Substitutions in a minibinder against a dienelactone hydrolase domain-containing protein

A leucine in a target loop lay at the heart of the modelled site, with hydrophobic binder side chains gathered around it and charged residues farther out. The target was a dienelactone hydrolase domain-containing protein from Hypocreomycetidae, and the binder was a 68-residue miniprotein. All structures and effects on binding were computed, not measured.

Target sequence: MIKIAGKRDAYVATPHKPRKDVGILYIPDVLGIYQNSQLIADQLAANGYHTVIPDLFYGDQLELNIFEGDQIDPSMDPARPNDFDIVDWIQEGRNNAGPQTTETIDPIILDTVRYMKEELGVKMLGAVGYCFGANYVVRHLKNGYIDVGYIAHPSFVQEDELASISGPLSITAAETDLIFPAESRYKSEVILRKIGQPYQIFLFSGVIHGFAVRGDISRKDQKAAKEHAFQQAINWFNTWLV

Starting binder: MIIVVRLPKGMTVEMIFGVFPSDFSPERRERIERELAVTQAKTEEEAEELVKKYKEEGFDAEIVRNLI

Structure prediction before any mutation:
Amino acid sequence: MIKIAGKRDAYVATPHKPRKDVGILYIPDVLGIYQNSQLIADQLAANGYHTVIPDLFYGDQLELNIFEGDQIDPSMDPARPNDFDIVDWIQEGRNNAGPQTTETIDPIILDTVRYMKEELGVKMLGAVGYCFGANYVVRHLKNGYIDVGYIAHPSFVQEDELASISGPLSITAAETDLIFPAESRYKSEVILRKIGQPYQIFLFSGVIHGFAVRGDISRKDQKAAKEHAFQQAINWFNTWLV
Amino acid sequence: MIIVVRLPKGMTVEMIFGVFPSDFSPERRERIERELAVTQAKTEEEAEELVKKYKEEGFDAEIVRNLI
């Protein structure tokens, strides 16, 4: 863990055999910096990519149990709803940490880009974005910030931001995904065809939102999809970053 | 963002989006393909109107605000 701009924690995965002048910005989902994102960053570094995961959430990232369906003991108050409002957390924050809006996230991302270019010597910057982090890859795949993008089961991708990208983009999609349904995938392809940047869209059957990070690796099909999604990212960066 | 999900009667958002599609029976896949709809609503009022409409049409419906 390091501090970026003297104020933000980040996880840095340093490659043993670094590829010259390239790095990967890892823009995380709402779980932020935790075991799964660190392991993915370590695997990116094992492929020669200096990788940085910024703390987007002031240390107040969401806990893993919000996705697994297990609840805090319902016997304590069976009438109490066990819901958590992610929209309130994004818009207002909690625990005296700030919100997770574009206005709070963009400066963190741009500070991380500067750190990677100025302190790590990165000249060609890739980015991975999972779920929540994916729209920020698309949003900054322009203006010389991010040069090559990869997103998986993306959340909140805006069509106008997608239409204005100026670098290669690879998209990994799940068969069933409430946040990135088939209609959004079709619209994304139509947009990408018009702009002339290299693109890929991979659709994995049998998987759900989050599979590229939080897939159930005890099941053969889920493990394969997670591993293939990661290999897709590596192949993409080997092609366009190097 | 406010998402309204039209659901096959007797199904929930969790039963469809929280379960691996590889575990769906062929009958469940067919019902989902035919009956599921995902619509982004711009306001709470629009979302509530859609839910009422879908329930009147014989479906279940849920509003989802907690994405991911």
């Amino acid at each position: 863990m390091i501090k970026i701009a003297g104020k933000r924690d980040a996880y840095v995965a340093t490659p043993h055999k670094p590829r010259k002048d390239v790095g990967i910005l890892y823009i995380p989902d709402v779980l932020g910096i935790y075991q799964n994102s660190q392991l993915i960053a370590d695997q990116l570094a094992a492929n020669g990519y200096h990788t940085v995961i910024p703390d987007l959430f002031y240390g107040d990232q969401l806990e893993l149990n919000i996705f697994e369906g297990d609840q805090i003991d319902p016997s304590m108050d069976p009438a109490r709803p066990n819901d958590f409002d992610i929209v309130d957390w994004i818009q207002e924050g909690r625990n005296n940490a700030g919100p997770q809006t574009t206005e709070t996230i963009d400066p963190i991302i741009l500070d991380t880009v500067r750190y990677m270019k100025e302190e790590l010597g990165v000249k060609m910057l890739g980015a991975v974005g999972y779920c929540f982090g994916a729209n920020y890859v698309v949003r900054h795949l322009k203006n010389g910030y991010i040069d090559v993008g990869y997103i998986a089961h993306p959340s909140f991708v805006q069509e106008d931001e997608l239409a204005s990208i100026s670098g290669p983009l690879s998209i990994t999609a799940a068969e069933t995904d409430l946040i990135f349904p088939a209609e959004s995938r079709y619209k994304s392809e139509v947009i990408l065809r018009k702009i002339g940047q290299p693109y890929q869209i991979f659709l994995f059957s049998g998987v759900i939102h989050g599979f590229a990070v939080r897939g159930d690796i005890s099941r053969k099909d889920q493990k394969a999809a997670k591993e293939h999604a990661f290999q897709q990212a590596i192949n993409w960066f080997n092609t366009w970053l190097v | 963002m406010i998402i309204v999900v039209r659901l096959p009667k007797g199904m929930t958002v969790e039963m469809i989006f929280g379960v691996f599609p590889s575990d769906f029976s062929p009958e469940r896949r067919e019902r989902i393909e035919r009956e599921l709809a995902v619509t982004q609503a711009k306001t709470e009022e629009e979302a509530e109107e859609l839910v009422k409409k879908y329930k009147e049409e014989g479906f279940d419906a849920e509003i989802v605000r907690n994405l991911i």

That leucine, Leu178, met the binder's Ile3, Phe17, Val38 and Val64. Substitutions below are all in the binder, and each variant was made from and compared with the best design so far, initially the starting sequence.

Phe17Tyr + Asp23Thr + Leu67Ala gave a large predicted loss, with no reliable binding pose. These loop residues had respectively packed against the target's Asp177 and Leu178, paired with its Arg219, and contacted its Phe156 and Ile179. The variant added a hydroxyl, removed a charge and shortened a hydrophobic side chain, and those effects could not be separated.

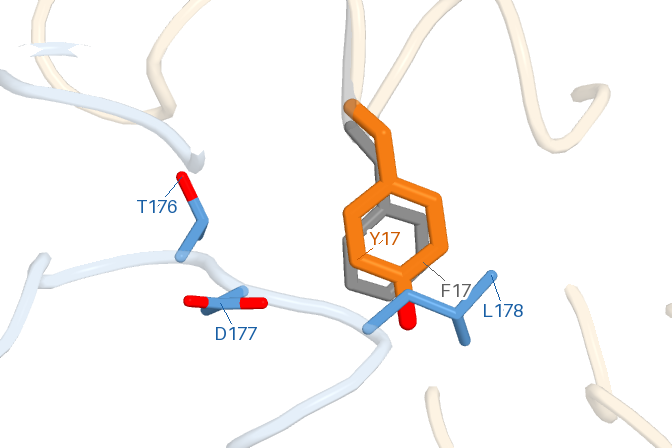
Phe17Tyr overlaid on the earlier pose near Thr176, Asp177 and Leu178, with the old side chain gray, the new one orange and target residues blue. Dashes in these pictures mark polar contacts in a single prediction; the text follows the consensus of the predictions, so the two can differ.

Asp23Ala alone was expected to hurt greatly, and the binder could not be placed with confidence. Alanine has no carboxylate to continue the salt bridge with the target's Arg219, which suggested that this charge pair helped anchor the loop.

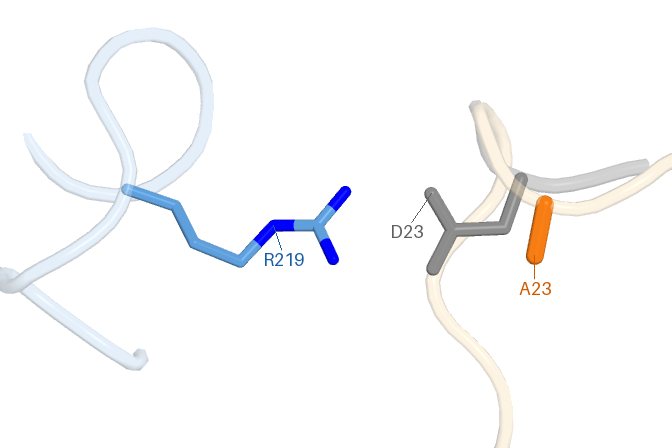
Asp23Ala overlaid on the earlier pose beside target Arg219.

Pro21Lys also produced a large predicted loss and no dependable pose. The proline had nestled against the target's Glu175, Thr176, Gly206, Val207 and Ile208. Its compact ring probably both fitted this surface and stiffened the binder loop, roles poorly suited to a long, flexible, charged lysine.

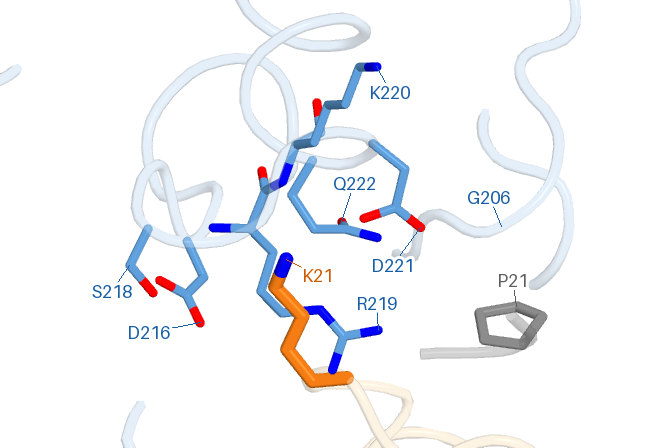
Pro21Lys overlaid on the earlier pose near target Gly206, Asp216 and Ser218 through Gln222.

Asn66Trp left predicted binding about the same and was not kept. The loop asparagine had hydrogen-bonded to the target backbone at Phe84 and Ile86 and rested against Asp85. Tryptophan instead bonded to the backbone of Ile72 and packed against Ile72, Asp73 and Ile86, apparently trading one set of contacts for another of similar worth.

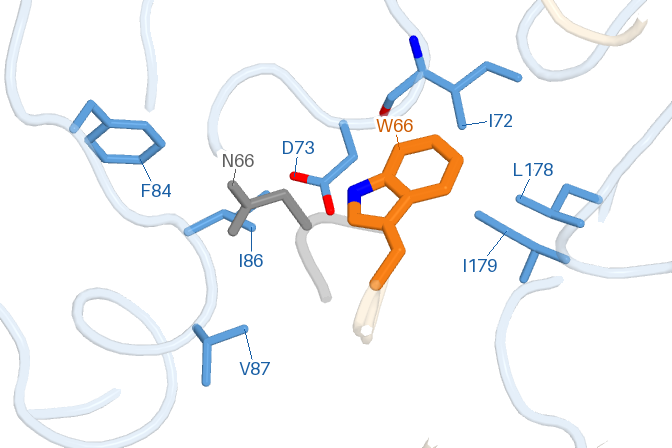
Asn66Trp among target residues including Ile72, Asp73, Phe84 and Ile86.

Val38Leu + Asn66Val + Ile68Tyr was expected to hurt badly and yielded no credible complex. Val38, on the second strand, had contacted the target's Leu178, and the terminal Ile68 its Phe67, Phe132 and His209. Larger side chains may have crowded these sites, while valine could not make the side-chain hydrogen bonds available to Asn66.

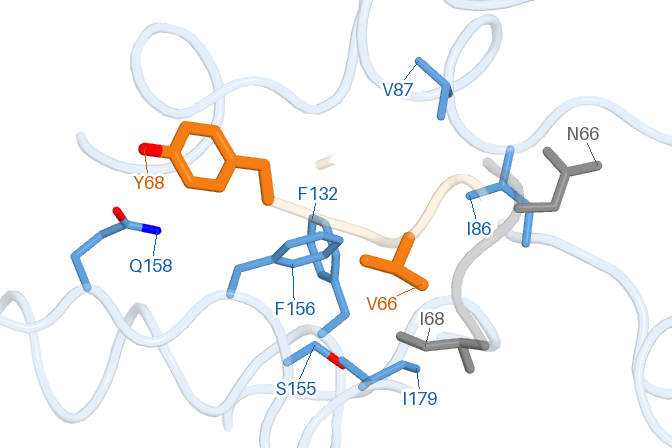
Ile68Tyr and Asn66Val overlaid on the earlier pose near target Ile86, Phe132, Phe156 and Ile179.

A large predicted loss followed Arg29His + Arg65Val + Leu67Trp, again without a trustworthy pose. Arg29, on the first helix, had formed a salt bridge with the target's Glu175 that a shorter, mostly neutral histidine would struggle to keep. Arg65, in a loop, had only grazed target Val87, and tryptophan added bulk where Leu67 met Phe156 and Ile179. Any of these could have been responsible.

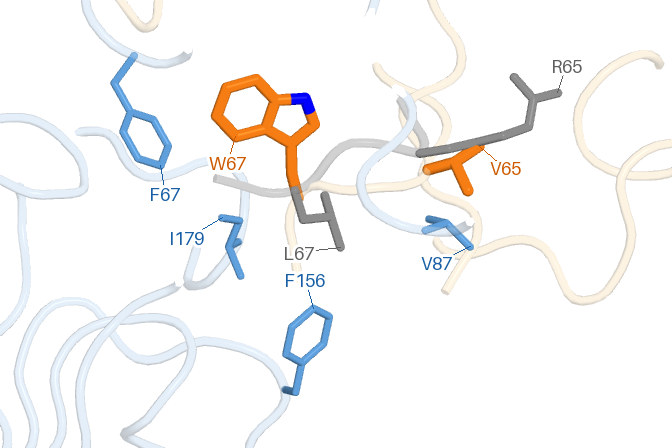
Leu67Trp and Arg65Val overlaid on the earlier pose near target Phe67, Val87, Phe156 and Ile179.

Phe20Leu made no appreciable difference to predicted binding and was not retained. The loop phenylalanine had lain against the target's Ile208, Asp216, Arg219 and Gln222, and leucine kept all but Asp216. An aromatic ring therefore seemed unnecessary here.

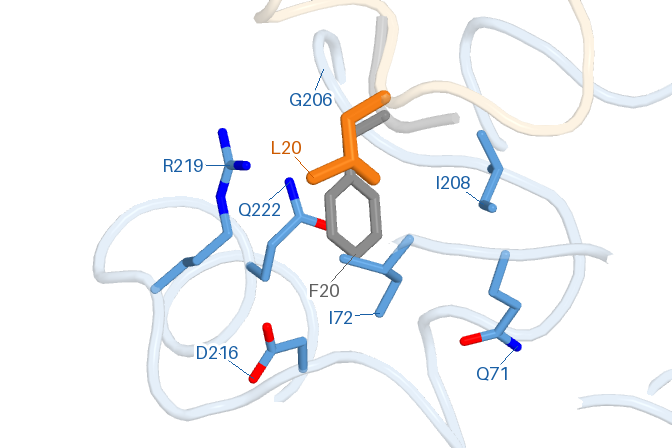
Phe20Leu with target residues including Ile208, Asp216, Arg219 and Gln222.

Ile3Val + Ile16Leu + Pro21Ala was expected to hurt severely, leaving the pose unresolved. Ile3, on the first strand, had packed against the target's Leu178, whereas the loop residue Ile16 had only brushed Thr176. Removing the Pro21 ring was a plausible cause, consistent with the lysine result, but was not isolated here.

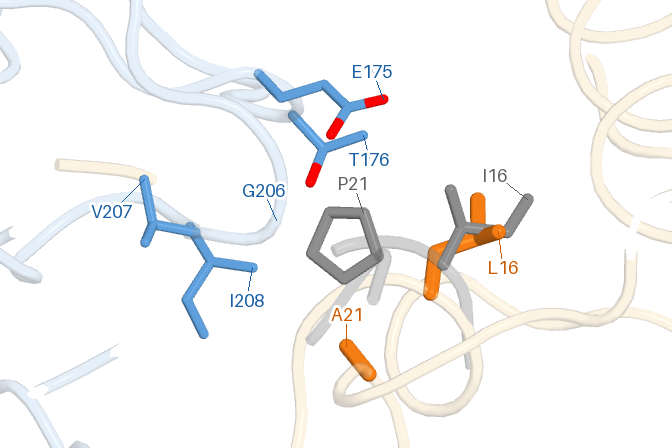
Pro21Ala and Ile16Leu overlaid on the earlier pose near target Glu175, Thr176 and Gly206 through Ile208.

Leu67Val brought a predicted gain and became the best design so far. Valine kept the contact with the target's Ile179 but gave up Phe156. In this model the neighboring binder Ile68 reached Phe156, along with Val30, Phe67 and Ile86, so the shorter side chain may have let the binder's tail settle more favorably.

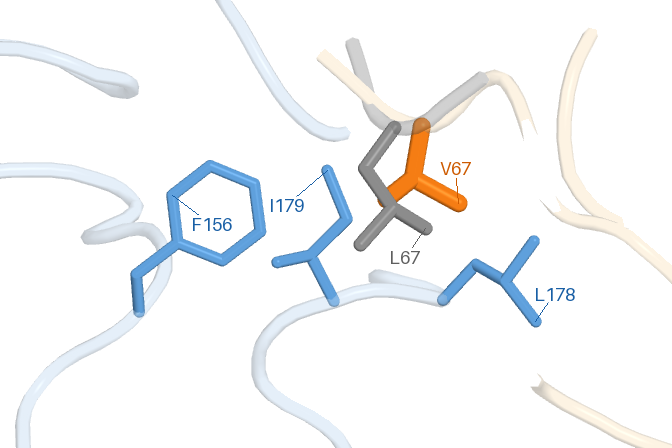
Leu67Val beside target Phe156, Leu178 and Ile179.

Arg65Phe, made on this new background, caused a large predicted loss, with no convincing placement of the binder. The arginine had made only marginal contact with the target's Val87, so its contacts did not explain the result.

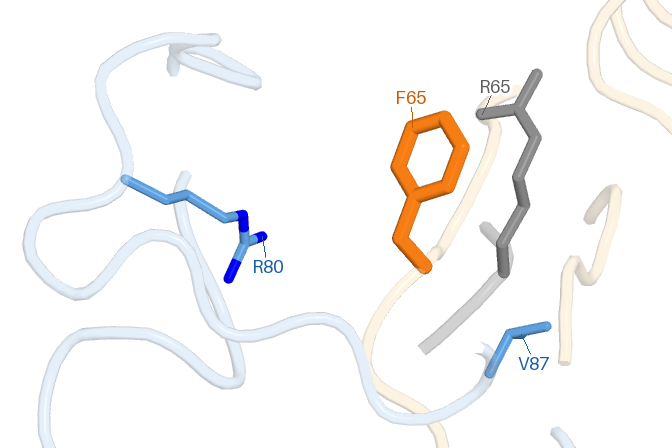
Arg65Phe near target Arg80 and Val87.

For Phe17Trp + Arg29His + Val64Leu, the predicted loss was large and no pose was secure. Phe17 had covered the target's Thr176, Asp177 and Leu178, and the loop residue Val64 had also touched Leu178. Extra bulk around that leucine and disruption of the Arg29 salt bridge to target Glu175 were both possible causes.

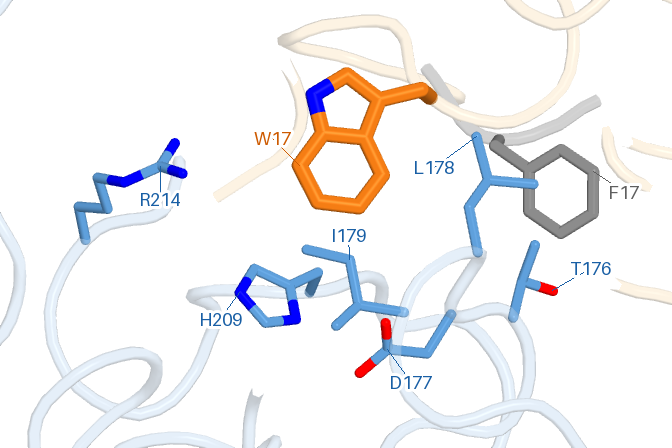
Phe17Trp near target Thr176 through Ile179, His209 and Arg214.

Glu14His + Asp23Glu + Ile68Val was expected to hurt greatly and gave no reliable complex. The loop residue Glu14 had scarcely reached the target's Pro74. Glutamate preserved the charge facing target Arg219 but lengthened its reach, while valine trimmed the side chain lying against Val30, Phe67, Ile86 and Phe156. Keeping the charge at position 23 was thus not enough in this combination.

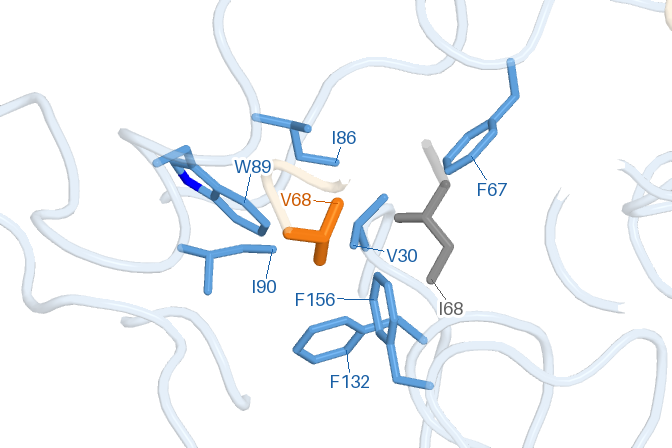
Ile68Val overlaid on the earlier pose among target residues including Val30, Phe67, Ile86 and Phe156.

Met1Lys + Phe20Leu + Ser22Asp led to a large predicted loss and an uncertain pose. Met1 had packed against the target's Phe156, and the loop residue Ser22 had touched Gly206 and hydrogen-bonded to Arg219 and Asp221. Since Phe20Leu had been tolerated earlier, the likelier causes were a charge beside Phe156 or repulsion between the new aspartate and Asp221.

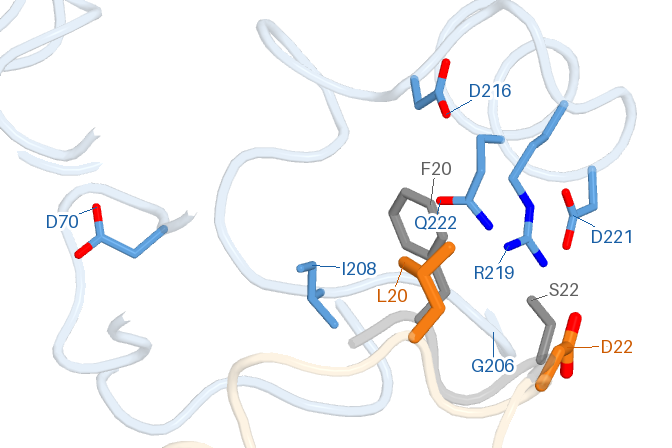
Phe20Leu and Ser22Asp near target residues including Gly206, Ile208, Arg219 and Asp221.

Val5Ile + Val38Ser + Glu44Arg delivered a large predicted gain and became the best design so far. On the first strand, Ile5 packed against the target's Leu178, which valine had hardly reached. Val38 had lain against Leu178 and Pro181, whereas serine hydrogen-bonded to the Ile179 backbone and contacted Ile179 and Pro181. On the second helix, Glu44 had lacked a stable partner, but arginine formed salt bridges with the target's Asp85 and Asp88 and packed against Val87.

The pose also shifted. Binder Ile2 gained target Val87, Ile3 moved from Leu178 to Phe156 and Ile179, and Phe17 left Thr176 and Asp177. Closer hydrophobic packing, a backbone hydrogen bond and complementary charge could all have contributed, and no single substitution could be credited.

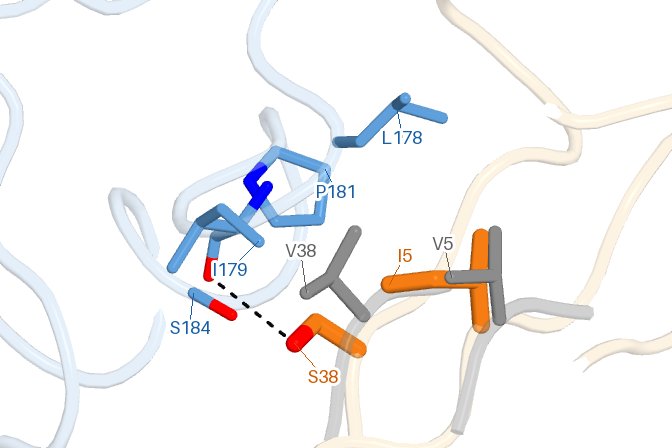
Val38Ser and Val5Ile near target Leu178, Ile179, Pro181 and Ser184, with the old binder overlaid on the new pose.

Phe17Ile + Phe20Leu + Ser22Asn was predicted to be roughly neutral and was not adopted. Ile17 preserved packing against the target's Leu178, and Leu20 against Ile208, Arg219 and Gln222. Position 22 stayed peripheral, skimming Gly206 and Asp221 instead of Arg219. Elsewhere, binder Glu33 gained a hydrogen bond to target Tyr186 and Val67 gained contact with Ile179, while the Ile68 backbone lost its bond to Arg214, changes that may have balanced out.

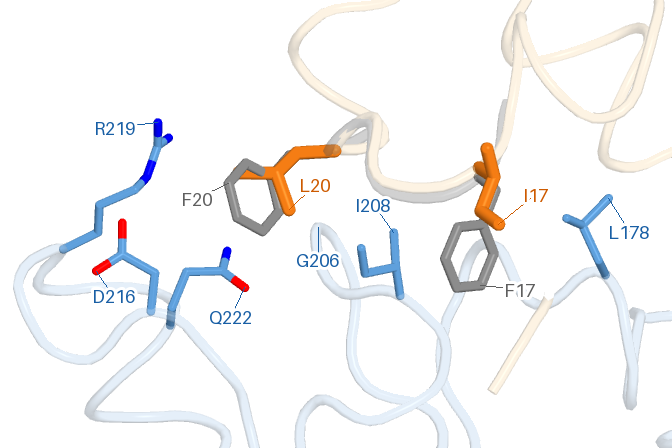
Phe20Leu and Phe17Ile near target residues including Leu178, Ile208, Arg219 and Gln222.

Ile2Phe was expected to hurt and was discarded. The first-strand isoleucine had packed against the target's Val87, but phenylalanine found no lasting contact and the pose moved. Binder Arg44 lost its links to Asp85 and Val87, and Gln40 its hydrogen bond to the Val157 backbone. New hydrogen bonds from binder Ser22, Glu33 and Ser38 to Arg219, Tyr186 and the Leu178 backbone, respectively, apparently did not compensate for an ill-fitting ring.

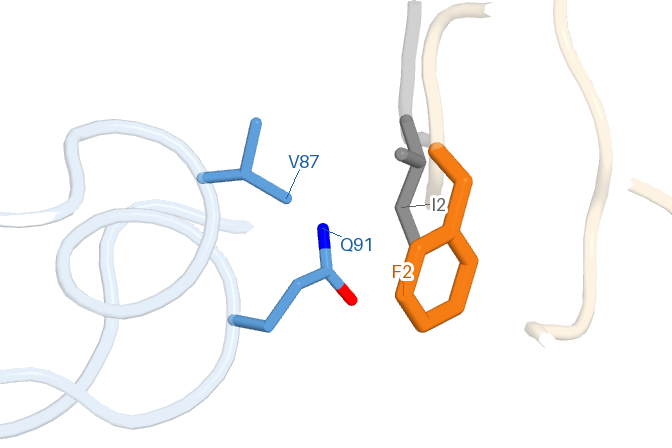
Ile2Phe near target Val87 and Gln91.

The best design overall carried Val5Ile + Val38Ser + Glu44Arg + Leu67Val, with a confidently modelled interface and a large predicted gain over the start.

Final binder: MIIVIRLPKGMTVEMIFGVFPSDFSPERRERIERELASTQAKTREEAEELVKKYKEEGFDAEIVRNVI

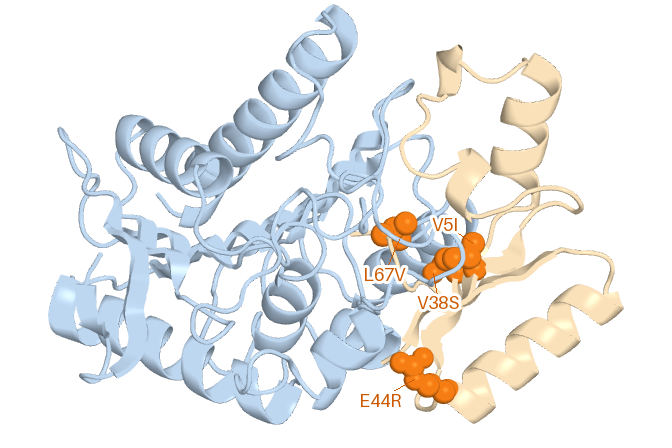
The final complex, with the target pale blue, the binder pale orange and side chains that differ from the start as orange spheres.

The predictions favored a hydrophobic center, with binder Ile3, Ile5, Phe17 and Val64 covering the target's Phe156, Leu178 and Ile179, and small polar Ser38 and Gln40 bonding to the nearby backbone. Around it, they favored complementary charges: Asp23 for target Arg219, Arg29 for Glu175, Arg44 for Asp85 and Asp88, and Arg65, which in the final pose also paired with Asp85. Proline suited position 21, isoleucine position 2 and valine position 67, while position 20 accepted leucine as well as phenylalanine and position 66 tolerated tryptophan. The clearest changes to avoid were removing the charge at 23, replacing Pro21 with lysine, and placing phenylalanine at 2 or 65.